# Shaping a nanobody against a Leptospira DUF1795 protein

How can a binder cover oily side chains while satisfying the charged and polar groups between them? That is the problem at this site on a DUF1795 domain-containing protein from Leptospira, where leucines and methionines lie among lysines, acids and a serine.

Target sequence: MNRVLFILLIFSVFTSLSTSPENKKEPHSPLNLIIPFDWFPMEPFAGGIFAAKNYNESASVLITRKELIEPVDQGALNKELQMGIIDSIKKGNGRILEFGESEVASRPAFRVHYKDKGSNLHILHITLFKENVMYGIMFFCMGTDPGKRYDVQKMVKKAYFRVDA

Starting nanobody: QLQLVESGGGLVQAGGSLRLSCTASGFTNIMGWFRQGPGKEREFVASISRIIRDINYADSVKGRFTISRDNAKNTLYLQMNSLKSEDTAVYYCAAGKPVFALFPEREKYYDYWGKGTRVTVSS

Co-folded model of the target and the binder:
């Protein structure tokens, strides 16, 4: 996939999302969020596996999935990998505002709050691993830290992996 | 502080093959090959991530070159087949800390560079 198109799709999705509810059924994402009643699923973008936006489009979420060449050491993201994620964000034109370790879906997670340097877009990027997969949960807000929203906090706290596969 | 040492360069006839290697002295995430031909600017050849299945090639080498890595040995490889005179260049190993890169062809993603190994393709 063209990387330039990827960035443009992210920005375009925020500015031109429609209610065309090609609503998808079924993507049985192994990582799941409990979506609030005033958030609505939408077609995933940028190669994601799940997306949703709130009713007034002030916030949105994307879940991403990337296969690993080999399993990451279980139980924690090591320091070098955390700094590698930070470097990826910086070199992708993100300004780091805050980061730290957390627990999401009963697994060690690494979270980064950053702002796109070219816009007023704030991102909360949460990285965690299960088996041979790196999962990302990305929350987007214009002008404000997504992590300060109660609806985002609840989705993060209640995130889970499906038990019966 | 992190060092990259290339090897495997040499003289080869057009249509031939050559395999380059690069050993890193420490931890890396993204790795790649760049090359600089006579009188030209340095250009991207290929990149590979450490943990994510993300491999990229310049259009000029797709189908002829194969990048790979052995994470246990901290070694990067470039298998070059069907070599052309246009492939004559100094080949540089590059490595970076980013786990992923939106534009892996850009040199800014690579924090460390080797001294290069010369490849000459004779006609």
């Amino acid at each position: 996939m063209n990387r330039v198109l990827f960035i443009l799709l992210i920005f375009s999705v925020f500015t031109s999302l429609s209610t065309s509810p090609e609503n998808k059924k079924e993507p049985h994402s192994p990582l799941n969020l409990i979506i609030p009643f005033d958030w609505f699923p939408m077609e995933p973008f940028a190669g994601g596996i799940f997306a949703a936006k709130n009713y007034n489009e002030s916030a949105s979420v994307l879940i991403t999935r990337k296969e690993l060449i080999e399993p990451v050491d279980q139980g924690a993201l090591n320091k070098e990998l955390q700094m590698g994620i930070i470097d990826s964000i910086k070199k992708g034109n993100g300004r780091i505002l805050e980061f730290g370790e957390s627990e999401v879906a009963s697994r060690p997670a690494f979270r980064v709050h950053y702002k796109d340097k070219g816009s007023n877009l704030h991102i909360l990027h949460i990285t965690l691993f299960k088996e041979n997969v790196m999962y990302g949960i990305m929350f987007f807000c214009m002008g404000t830290d997504p992590g300060k929203r109660y609806d985002v906090q609840k989705m993060v706290k209640k995130a889970y992996f499906r038990v019966d596969a | 502080q992190l060092q990259l040492v290339e090897s495997g360069g040499g003289l080869v006839q057009a249509g031939g093959s050559l395999r380059l290697s690069c050993t890193a002295s420490g931890f890396t995430n993204i790795m790649g090959w760049f090359r600089q031909g006579p009188g030209k600017e340095r250009e991207f050849v290929a990149s590979i991530s450490r943990i994510i299945r993300d491999i990229n090639y310049a259009d000029s080498v797709k189908g002829r070159f194969t990048i790979s890595r052995d994470n246990a040995k901290n070694t990067l490889y470039l298998q070059m087949n069907s070599l052309k005179s246009e492939d004559t260049a100094v080949y540089y190993c590059a490595a970076g800390k980013p786990v992923f890169a939106l534009f892996p062809e850009r040199e800014k993603y690579y924090d460390y560079w080797g001294k290069g190994t010369r490849v000459t393709v004779s006609s």

Nothing here is measured in a lab: structures are predicted, and each outcome is judged by a computed interface score. Numbering is sequential along each chain, not by an antibody scheme. Each candidate makes swaps in the running best and is compared with it, and the swaps are dropped unless it becomes the new running best.

## 1. P98T/Y109E

Problem: What happens when P98T/Y109E puts a hydroxyl and an acid into CDR3, the third binding loop?

Solution: The candidate scores far below the start. Binder Pro98 originally rests against the target's helical Asp87, Ser88 and Lys91, while binder Tyr109 lies along Lys91 and hydrogen-bonds to its backbone. The variant cannot be placed reliably, and neither swap can be blamed alone.

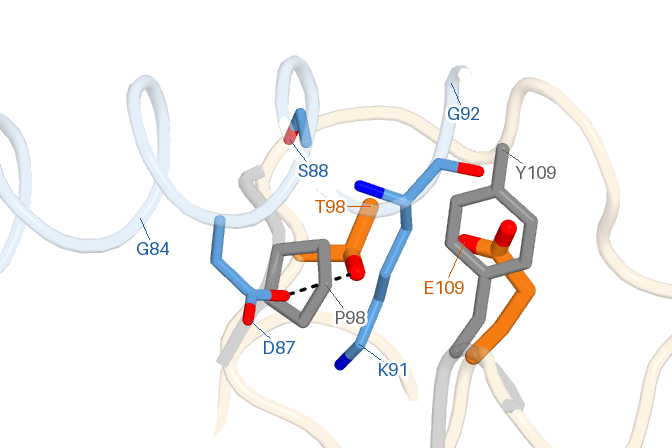
P98T/Y109E near target Asp87, Ser88 and Lys91, with old side chains gray, new ones orange and target residues blue. Each close-up shows one of several predicted models, with close polar atoms joined by dashes; the text counts only contacts that most of the models share.

## 2. L102F/F103Y

Problem: How does L102F/F103Y, adding a ring and a hydroxyl midway along CDR3, fare?

Solution: It scores level with the start. Binder Phe102 settles against target Gly92, which leucine only grazes, but binder Tyr103 loses phenylalanine's contact with target Arg3. Gain and loss may cancel.

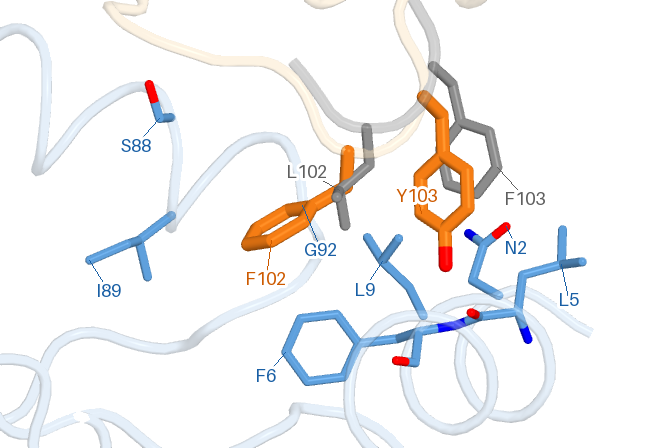
L102F/F103Y near target Phe6, Ser88 and Gly92.

## 3. Y110H

Problem: Does Y110H, a smaller ring late in CDR3, matter?

Solution: Predicted affinity decreases. Binder Tyr110 has no consistent target contact and the variant's placement is uncertain, so contacts do not explain the loss.

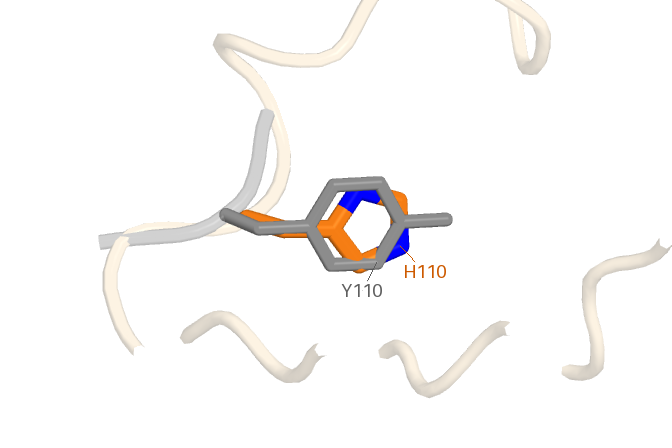
Y110H, with no target residue near enough to draw.

## 4. F27K/F100Q

Problem: What follows when F27K/F100Q replaces rings in CDR1 and CDR3 with polar chains?

Solution: The pair is inferior by the score. Binder Phe27 leans on target Glu80, which lysine hardly reaches. Binder Gln100 keeps the backbone hydrogen bond to target Ser88 but loses the ring's packing there. Either loss could be responsible.

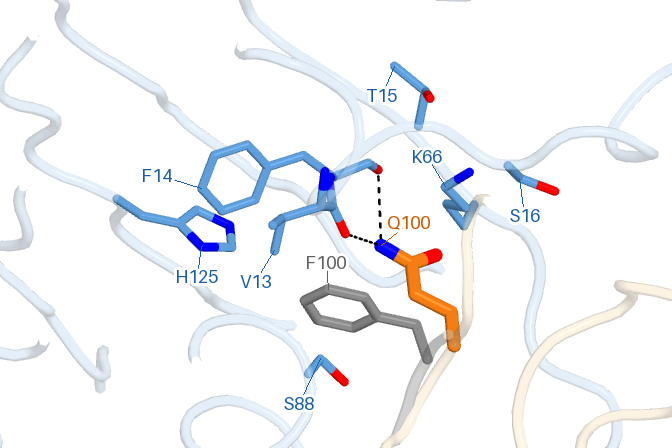
F100Q near target Lys66, Ser88 and His125.

## 5. I51N/F103N

Problem: What do two small amides, I51N/F103N, do in CDR2 and CDR3?

Solution: Predicted affinity decreases sharply. Binder Ile51 nestles against target Leu68 and Leu81 and pairs backbones with Ile69, while binder Phe103 meets target Arg3. No trustworthy pose emerges afterward. Asparagine probably suits the leucines poorly, though the swaps are not separated.

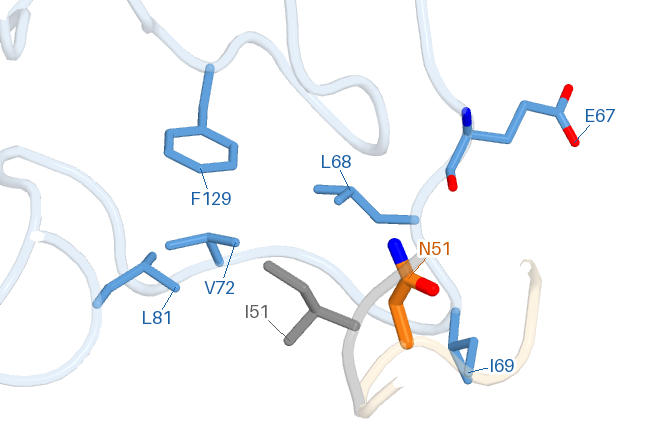
I51N laid onto the earlier pose, near target Leu68, Ile69 and Leu81.

## 6. P98T

Problem: How does P98T behave alone?

Solution: The score is essentially unchanged. Binder Thr98 still touches target Ser88, and trades proline's packing against Asp87 and Lys91 for backbone and side-chain hydrogen bonds to Asp87. This suggests that candidate 1 suffers from Y109E, alone or in combination.

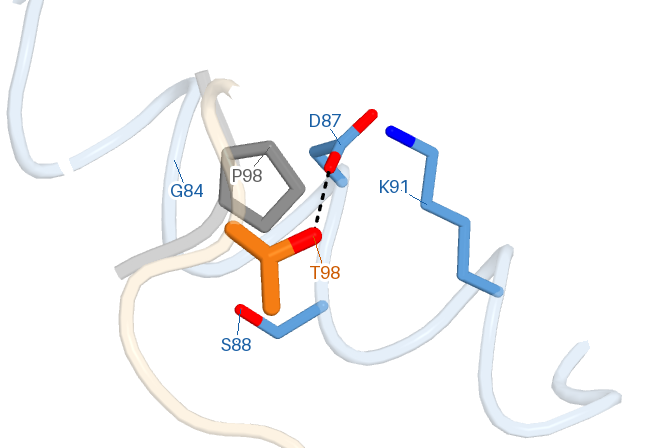
P98T near target Asp87, Ser88 and Lys91.

## 7. A101E

Problem: What does adding a charge to CDR3 through A101E bring?

Solution: It scores below the running best. Neither side chain holds a steady target contact, but nearby binder Val99 loses its packing against target Leu81. The acid may disturb how the loop sits.

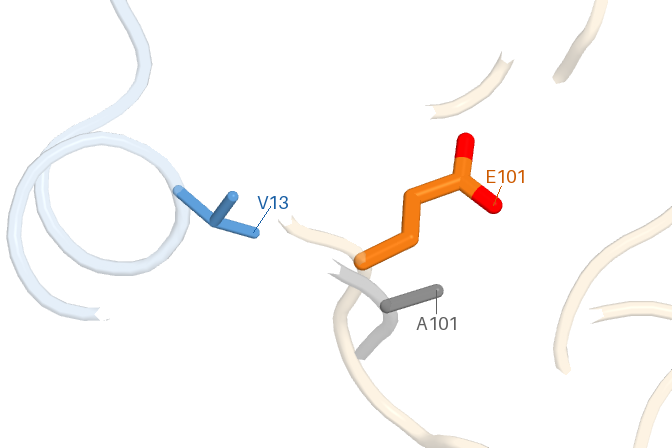
A101E near target Val13.

## 8. P98S

Problem: How does serine compare with proline in P98S?

Solution: It is superior by the score and joins the running best. Binder Ser98 gives up packing against target Asp87 and Lys91, keeps Ser88, and hydrogen-bonds to Asp87 through backbone and side chain. Proline has neither a backbone NH nor a hydroxyl to offer. Threonine makes the same bonds without a gain, so serine's smaller, unbranched shape may matter.

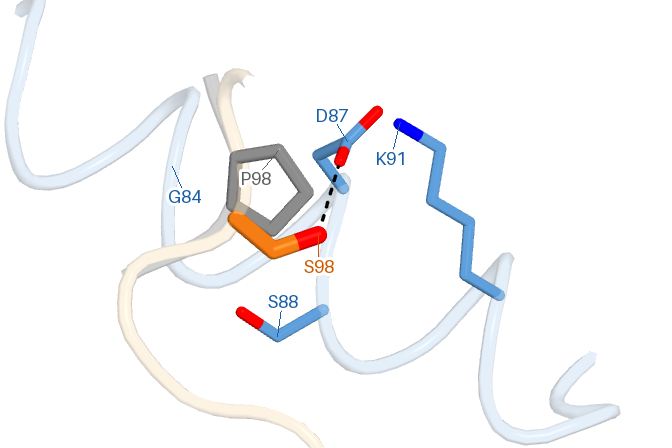
P98S near target Asp87, Ser88 and Lys91.

## 9. S98G

Problem: What if S98G removes that side chain altogether?

Solution: Predicted affinity decreases. Binder Gly98 retains only the backbone bond to target Asp87, the pose moves, and binder Lys97 no longer rests on Asp87. The missing hydroxyl and added flexibility probably loosen the loop.

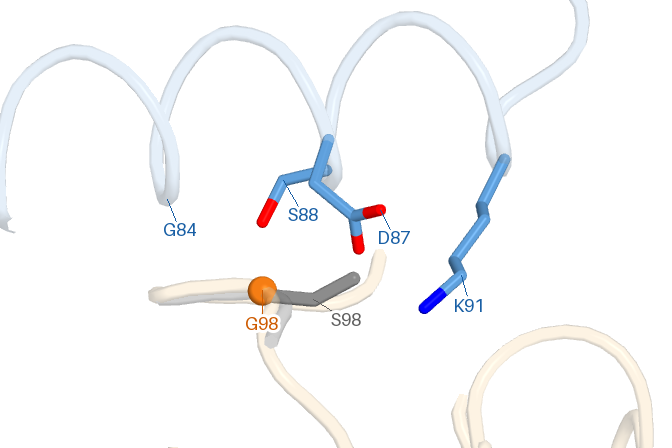
S98G near target Asp87 and Ser88.

## 10. I51D

Problem: How does CDR2 respond to an acid, I51D?

Solution: The candidate is far inferior by the score. In the running best, binder Ile51 pairs backbones with target Ile69, whereas the aspartate variant has no dependable placement. Burying a charge beside this largely oily target loop is probably costly, consistent with the asparagine result.

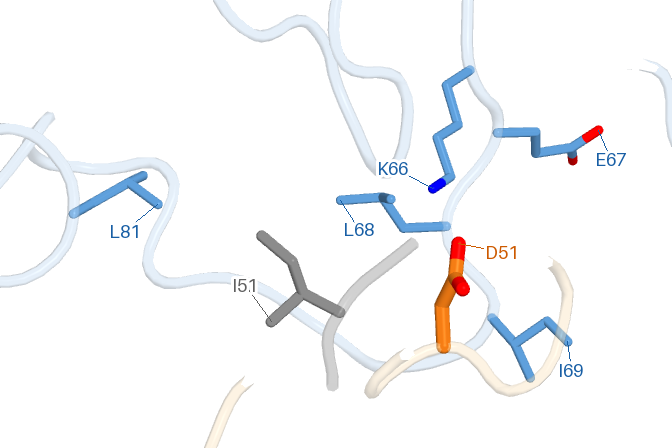
I51D near target Leu68, Ile69 and Leu81.

## 11. D54W

Problem: What comes of D54W, exchanging a CDR2 acid for a large ring?

Solution: It scores far below the running best. Binder Asp54 only brushes target Thr15 and Lys66. Tryptophan reaches target Phe14, and binder Arg53 gains packing against target Glu67, but the pose shifts. The bulk may force a poorer overall fit.

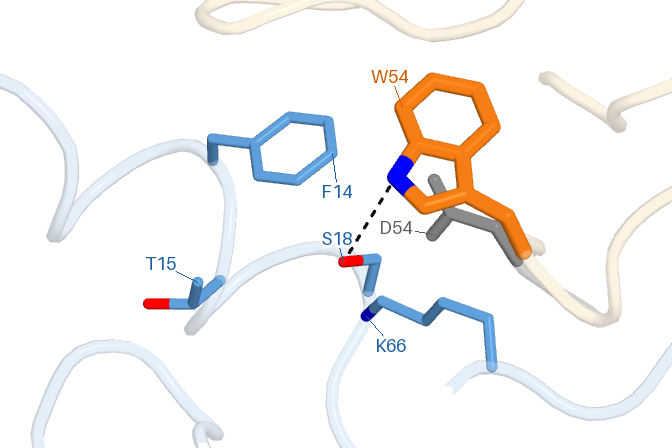
D54W near target Phe14, Thr15 and Lys66.

## 12. I52L/Y109V

Problem: What results when I52L/Y109V reshapes a CDR2 side chain and shrinks one in CDR3?

Solution: Predicted affinity increases, and both swaps enter the running best. Binder Leu52 covers target Lys66 and Met134 as isoleucine does, while its neighbours gain packing: Ile51 against target Leu68, and Arg53 against target Glu67 and Ile69. Binder Val109 replaces tyrosine's packing against target Lys91 with a backbone hydrogen bond, as binder Lys108 loses its bond to that residue. CDR2 may seat more snugly, but neither swap earns separate credit.

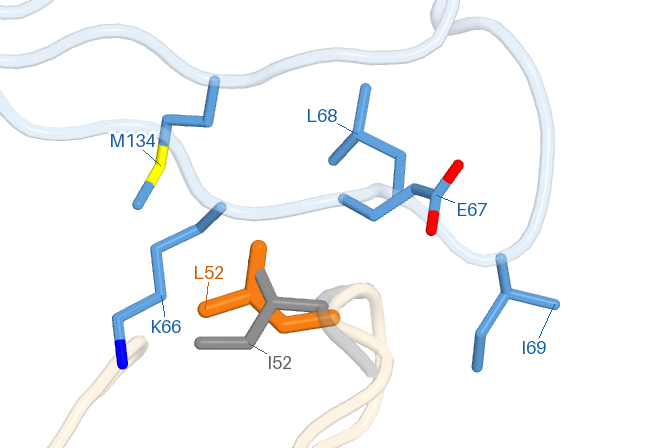
I52L near target Lys66 and Met134.

## 13. V109D

Problem: What is the effect of V109D, an acid of about valine's size?

Solution: Predicted affinity decreases steeply. Binder Asp109 keeps the backbone bond to target Lys91 and adds packing there, and binder Arg106 gains a bond to that lysine's backbone. These contacts leave the drop unexplained. No salt bridge to Lys91 appears, so the acid may shed water without repayment, as Y109E might also.

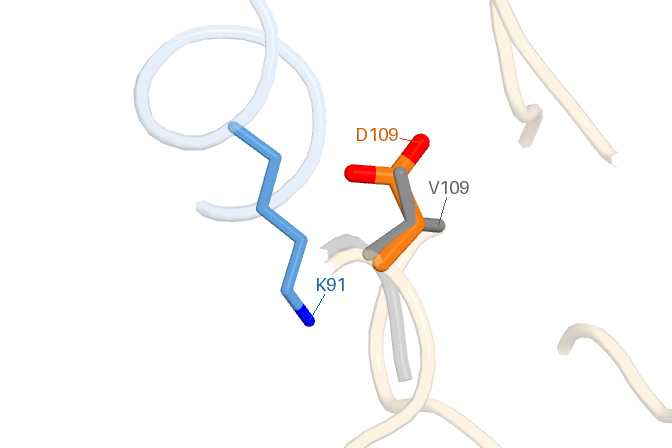
V109D near target Lys91.

## 14. L102W

Problem: How does the largest ring fare midway along CDR3, in L102W?

Solution: This candidate scores above the running best and replaces it. Binder Leu102 merely skims target Ile10, whereas Trp102 lies against target Gly92 in the helix and His125 and Met138 in the strands. The broad indole seems to span a surface that leucine, and the earlier phenylalanine, do not.

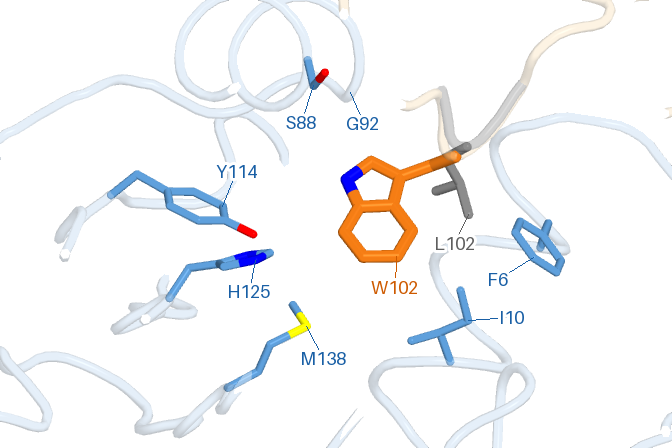
L102W near target Gly92, His125 and Met138.

## 15. S98N

Problem: What happens when S98N trades the hydroxyl for an amide?

Solution: The result is far inferior by the score. Binder Asn98 keeps the backbone bond to target Asp87, touches Asp87, Ser88 and Lys91, and hydrogen-bonds to Lys91. However, the side-chain bond to Asp87 disappears, as does binder Lys97's packing there. A precise fit at Asp87 seems to outweigh the added contacts.

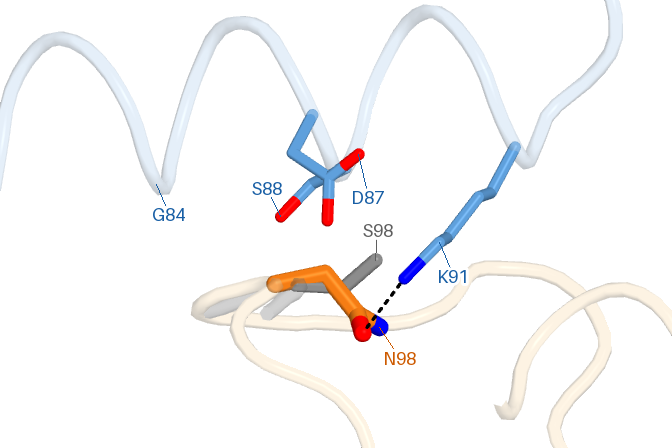
S98N near target Asp87, Ser88 and Lys91.

## What this target wants

The overall best is candidate 14, which carries I52L/P98S/L102W/Y109V, scores far above the start and has a confidently predicted interface.

Final nanobody: QLQLVESGGGLVQAGGSLRLSCTASGFTNIMGWFRQGPGKEREFVASISRILRDINYADSVKGRFTISRDNAKNTLYLQMNSLKSEDTAVYYCAAGKSVFAWFPEREKVYDYWGKGTRVTVSS

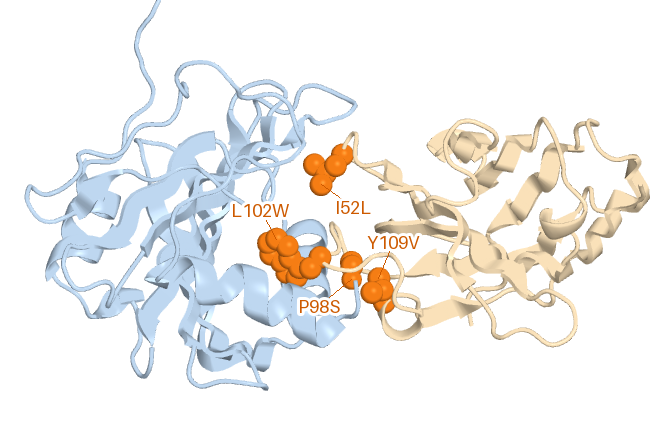
The final complex, with the target pale blue, the binder pale orange and side chains changed from the start as orange spheres.

In CDR2, the predictions favor aliphatic side chains: Ile51 against target Leu68, and Leu52 against target Lys66 and Met134. Beside them, binder Arg53 and Asp54 form salt bridges with target Glu67 and Lys66 respectively, while the loop's backbone pairs with target Glu67 and Ile69.

In CDR3, they favor a small hydroxyl at position 98 for target Asp87 and a broad aromatic at 102 for target Gly92, His125 and Met138. Hydrophobic binder residues fill out the interface: Val99 on target Leu81 and Gly84, Phe100 on target Ser88 and Met134, and CDR1's Phe27 on target Glu80. Target Lys91 takes a backbone hydrogen bond from the binder's uncharged Val109 and a salt bridge from its Asp111.

The predictions disfavor acids at binder positions 51, 101 and 109, tryptophan at 54, glycine or asparagine at 98, histidine at 110, and making 27 and 100 polar together. Extra contacts alone do not ensure higher predicted affinity, especially when they displace existing ones.